# Shaping a minibinder against a Nudix phosphohydrolase

We start with a 64-residue minibinder that lays its second and third helices against a MutT/Nudix family phosphohydrolase from Actinomycetes. The structures are computer models, so every effect on binding we discuss is a prediction.

Target: MTSPDFVIDLRKKIGHAPLWLPGVGAVVLDGEGRVLLGQRSDNAQWAIITGMLEPGEEPAAGVAREVLEETGVIVQVERLVATNVVGPVTFPNGDVCSFLNQSFRCRYLSGEARVNDDESLQVRWFTLEELPKLNEAHLRAIALAQEPKGAAWFIGQPEPVM

Starting binder: SDDLLGEVKRYFRENGMEDLSPAEKVLALIDFFKEKERKDPSFAAENDEQILAIINYFFKKKNQ

In silico complex, binder last:
């Protein structure tokens, strides 16, 4: 993934120091019991479609853009299903990032799902009973997205210390 | 001795979760397996195929 210009500029000033970045994820549903997944180029793991917001971009607009760029699919973003933290992640070049992530239920509108950039090795529809191994946050987002309405999920506060 | 699926079904029964939707059961399973991994860090790696099979099993079912 090409870093946005603002990230590139920040790295020139701060080196590899930890950054907080705005992440988005899409649970893309076709209405026939399937979810769109991509197999990540960097680790070959299956995942929902994820990306990063550009400066000034609203989360719903950004997640729809990422789905289109990575897969060629056009979606309607319907609701926020979860928010969570991803990271810290240390990239091979030493950069450290954490993401404040927002995951969305997205309804398929059109387009033939395919690998459309260099982020994925494969892009495929999976039925829910035949999901590949997914990380916990993505599996949770998929399950939450089965409901067309509802509050977004988040990790609760730790129990108070006595 | 129970297998993991049998343990999950007993957990649902003992906690009044049998009438949850498929998605709600999967959410409960995520928490159930996360707690097992907390107590035994090797649990997820040693049981990854069975965990996935159980998740897929409950996503398919409309009722219990």

The binder's second helix rests along the target helix bearing Glu136, Leu139, Arg140 and Ala143. Its third reaches the target loop from Leu128 to Lys133. Residues numbered above 64 always belong to the target, and all mutations are in the binder. Each candidate is built on and compared with the template, our best design so far.

## V26F, D48E and L52R

In the template, Val26 touches Leu139 and Ala143, Asp48 forms a salt bridge with Lys133, and Leu52 lies against Pro132 and Lys133. Changing all three is expected to hurt badly. No reliable pose emerges. Phenylalanine may crowd the helix, or arginine may repel Lys133.

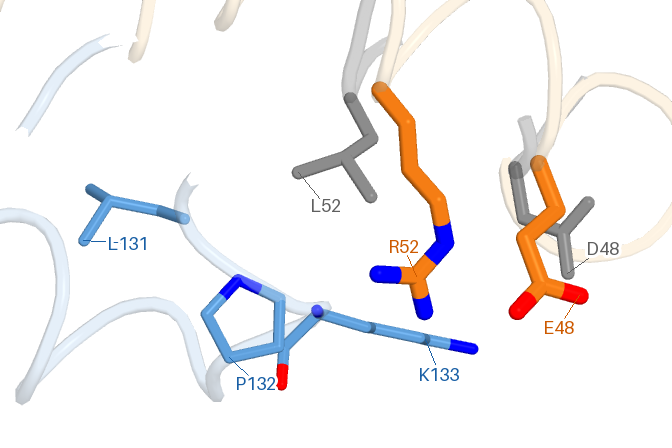
L52R and D48E overlaid on the template's pose near Pro132 and Lys133, with old side chains gray, new ones orange and target residues blue. In every panel, a dashed line is a polar contact in that particular model; the description keeps to bonds found in a majority of the models.

## L27W and K34S

Leu27 nestles against Arg140, Ala143 and Leu144, while Lys34 pairs with Glu136 and sits near the like-charged Arg140. We expect this candidate to hurt greatly. Its placement is uncertain: tryptophan could be too bulky, and serine cannot replace a salt bridge.

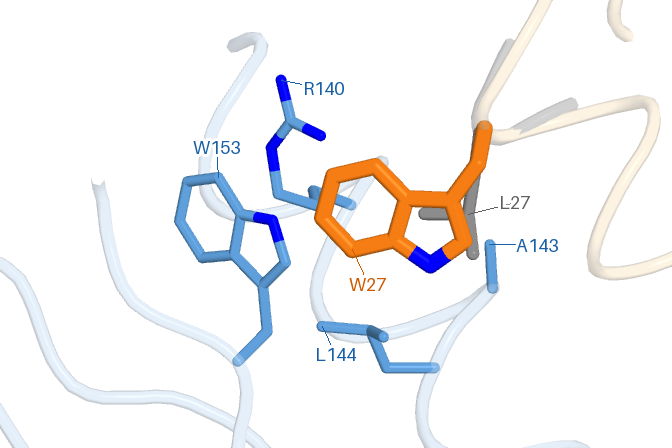
L27W overlaid on the template's pose, beside Arg140, Ala143 and Leu144.

## A23L and I55N

Ala23 meets Ala143 and Gln146, and Ile55 rests on Leu139. These mutations are expected to hurt. Leu23 keeps only Gln146, while Asn55 still reaches Leu139. Phe59 gains Ile142, but Val26 loses both its partners and Ile30 loses Glu136, suggesting that the larger leucine may nudge the helix away.

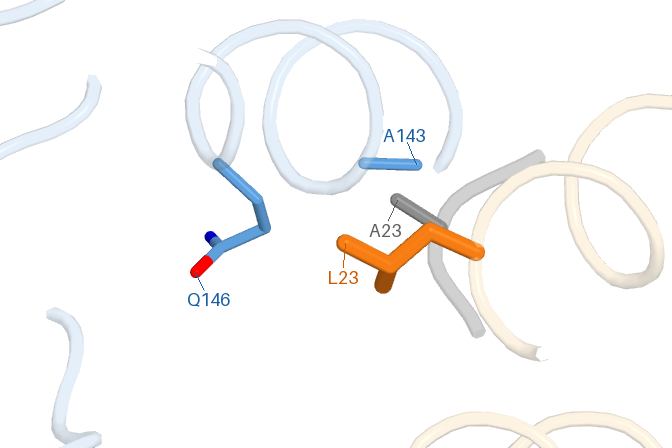
A23L beside Ala143 and Gln146.

## D48N

Now we remove only the charge that pairs Asp48 with Lys133. That is expected to hurt. Asn48 still touches the lysine, but the salt bridge is gone and Val26 slips off Leu139. With the shape so similar, the charge probably matters.

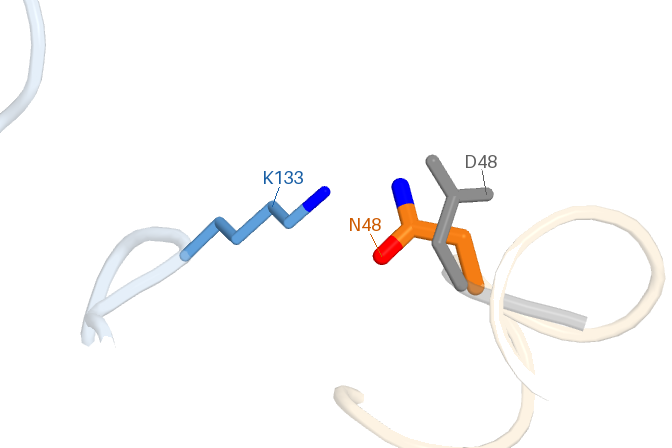
D48N next to Lys133.

## I30V, K34R and F59Y

Ile30 spans Glu136, Leu139 and Arg140, and Lys34 pairs with Glu136. Phe59 sits among Leu128, Leu131, Leu139 and Ala143. Conservative as they look, together these mutations are expected to hurt severely. Without a dependable pose, we cannot say which is responsible.

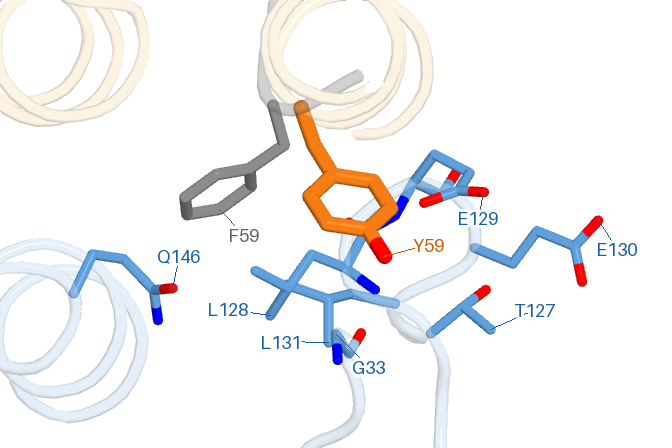
F59Y overlaid on the template's pose, near Leu128, Glu129 and Leu131.

## D31Q

Asp31 forms a salt bridge with Arg140. A neutral glutamine in its place is expected to hurt. Gln31 finds no lasting partner, and Val26 again loses Leu139. The arginine seems to favor a negative charge opposite it.

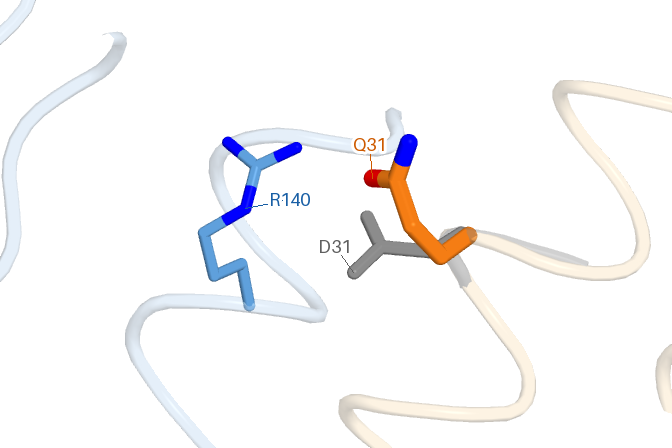
D31Q and Arg140.

## L52E, N56D and K60Y

Leu52 covers Pro132 and Lys133, and Lys60 touches Glu129. Asn56 lies along Glu129, Glu130 and Leu131, hydrogen-bonding to the Leu131 backbone. Here the changes are expected to hurt a great deal, and no convincing pose forms. Adding two acids and removing a lysine near the target's glutamates plausibly causes repulsion.

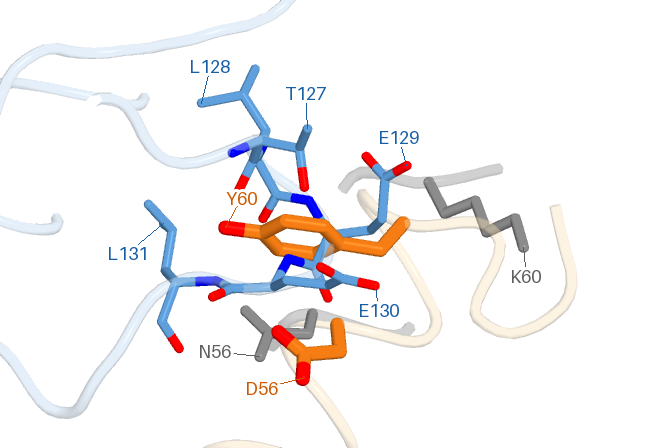
K60Y and N56D overlaid on the template's pose, along Glu129, Glu130 and Leu131.

## N56R

We return to Asn56, with its loop contacts and backbone hydrogen bond. Arginine is expected to help, giving us a new template. Arg56 gives up packing on Leu131 but keeps the hydrogen bond and both glutamate contacts. Its positive charge likely suits this acidic stretch, although no salt bridge appears.

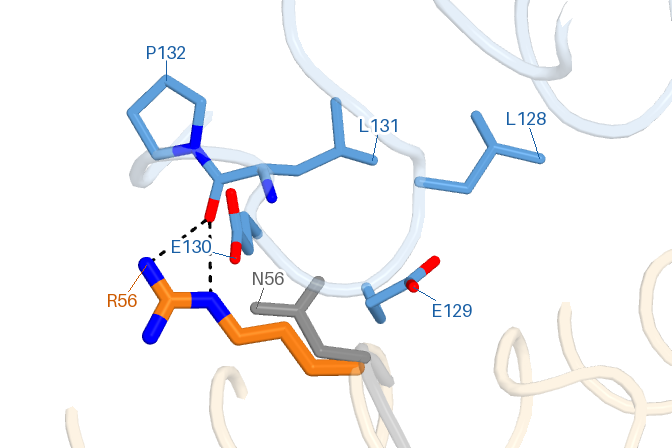
N56R beside Glu129, Glu130 and Leu131.

## K34E and I55K

Lys34 pairs with Glu136 close to Arg140, and Ile55 leans on Leu139. The two mutations are expected to hurt heavily. Glu34 trades the Glu136 bridge for one with Arg140, Lys55 still meets Leu139, and Asp48 gains packing on Lys133. The new bridge may not repay losing the old one and placing a charge against leucine.

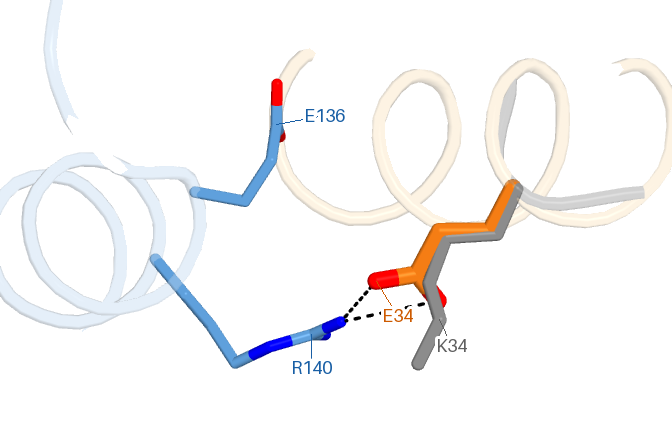
K34E with Glu136 and Arg140.

## V26N, L52M and I55R

In this template Val26 touches Ala143, Leu52 touches Pro132 and Lys133, and Ile55 touches Leu139. Replacing the trio is expected to hurt sharply. The model cannot settle on a pose, perhaps because two nonpolar contacts turn polar at once.

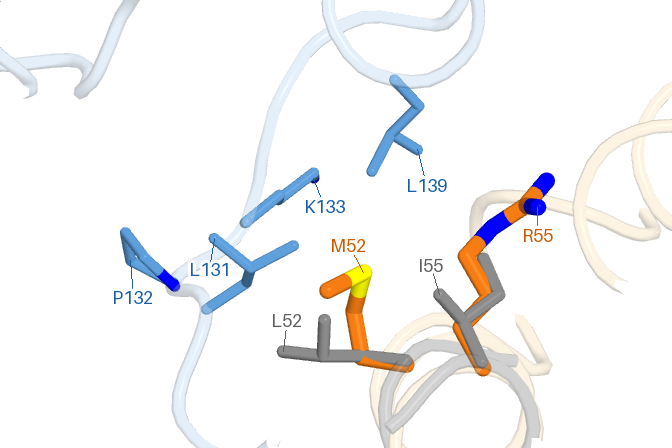
L52M and I55R near Pro132, Lys133 and Leu139.

## I30S

Ile30 lies across Glu136, Leu139 and Arg140. This one mutation is expected to hurt enormously, leaving no trustworthy pose. A small, polar serine probably cannot fill the space or shield Leu139 from water.

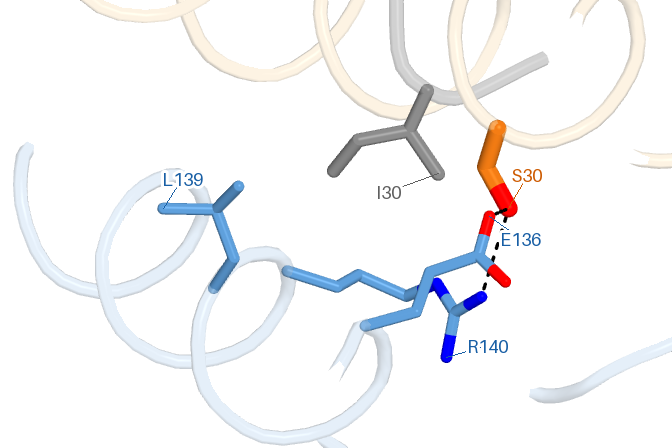
I30S facing Glu136, Leu139 and Arg140.

## A23G and F59Y

Ala23 contacts Ala143 and Gln146, while Phe59 contacts Leu128, Leu131, Leu139 and Ala143. This pair is expected to help, and we carry both forward. Gly23 only grazes its neighbors, and Tyr59 exchanges Leu139 and Ala143 for Glu129. Ser21 gains a hydrogen bond to Glu147, and Lys34 no longer crowds Arg140. The binder may be seated more comfortably, though neither mutation can claim the credit alone.

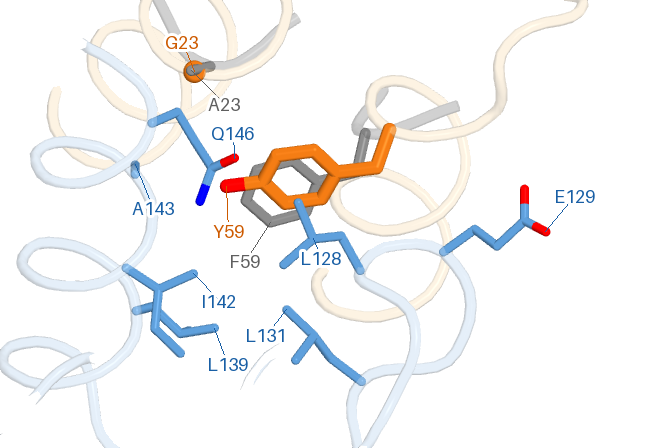
F59Y and A23G with Leu128, Glu129, Leu131, Ala143 and Gln146.

## D48E, Y59F and K60T

Asp48 pairs with Lys133, Tyr59 lies on Leu128, Glu129 and Leu131, and Lys60 touches Glu129. This combination is expected to hurt. Glu48 keeps the bridge and adds packing, Thr60 still meets Glu129, and Phe59 trades Glu129 for Leu139, Ile142 and Ala143. Those extra contacts may be outweighed by the lost charge at 60, or by Lys34 drifting back toward Arg140.

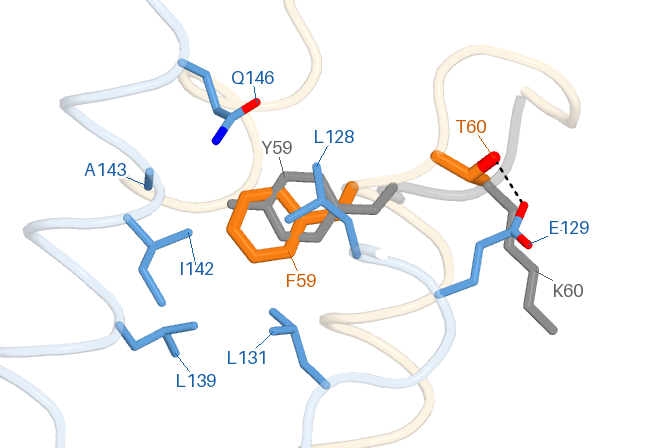
Y59F and K60T near Leu128, Glu129, Leu131 and Leu139.

## E24K, I30L and D48E

Glu24 sits near the like-charged Glu147, Ile30 spans Glu136, Leu139 and Arg140, and Asp48 pairs with Lys133. The set is expected to help, and all three enter the template. Lys24 rests against Glu147, Leu30 holds Leu139 and Arg140 but releases Glu136, and Glu48 adds packing to its bridge. Relief of repulsion is a plausible contributor, though the effects cannot be separated.

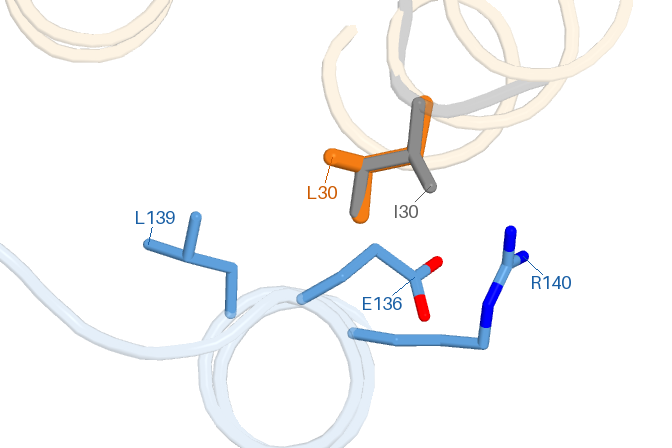
I30L with Glu136, Leu139 and Arg140.

## L52F and Y59E

Leu52 now touches only Pro132, and Tyr59 covers Leu128, Glu129 and Leu131. We expect these mutations to hurt drastically. The binder has no well-defined position. Glutamate would put an acid beside Glu129 and strip the leucines of their aromatic partner, and Phe52 may also be too large.

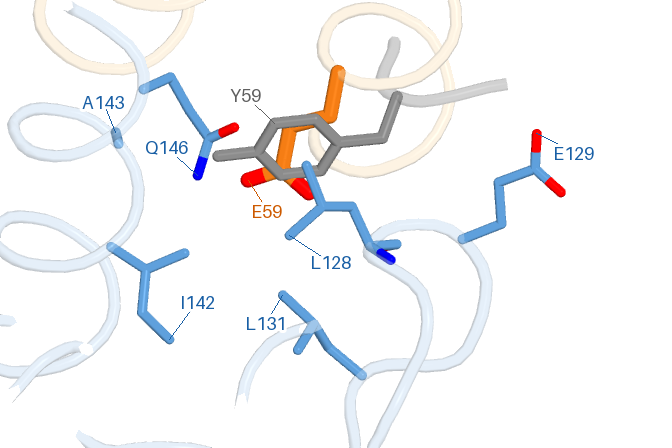
Y59E among Leu128, Glu129 and Leu131.

## L30I and Y59F

Leu30 rests on Leu139 and Arg140, and Tyr59 on Leu128, Glu129 and Leu131. Restoring the starting residues is expected to hurt. Ile30 regains Glu136, and Phe59 swaps Glu129 for Leu139 and Ala143. These contacts do not explain the decline.

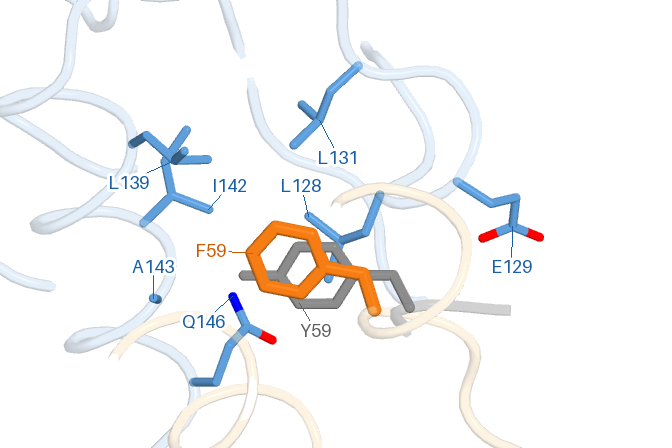
Y59F with Leu128, Glu129, Leu131, Leu139 and Ala143.

## The resulting design

Our best design carries A23G, E24K, I30L, D48E, N56R and F59Y. It is predicted to bind far better than the start, with a confidently modeled interface.

Final binder: SDDLLGEVKRYFRENGMEDLSPGKKVLALLDFFKEKERKDPSFAAENEEQILAIIRYFYKKKNQ

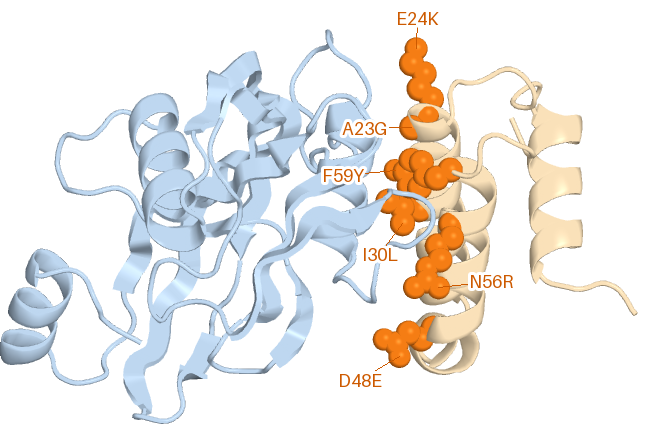
The final complex, with the target pale blue, the binder pale orange and side chains that differ from the start as orange spheres.

## What this target wants

The predictions favor a nonpolar center, with binder residues Val26, Leu27, Leu30 and Ile55 covering the target helix from Leu139 to Leu144, and Leu52 on Pro132. Position 30 needs substantial hydrophobic bulk. Candidates with polar or aromatic replacements in this center all fare worse, though most carry several mutations.

Around it, the predictions favor matched charges: acids at binder positions 31 and 48 for Arg140 and Lys133, and arginine at 56 along Glu129 and Glu130. Evidence from combined mutations also supports lysines at 24, 34 and 60, facing Glu147, Glu136 and Glu129, along with a small residue at 23 and tyrosine at 59.

The models argue against neutralizing those acids, bringing negative charge to the target's acidic loop, or assuming that more contacts make a better binder.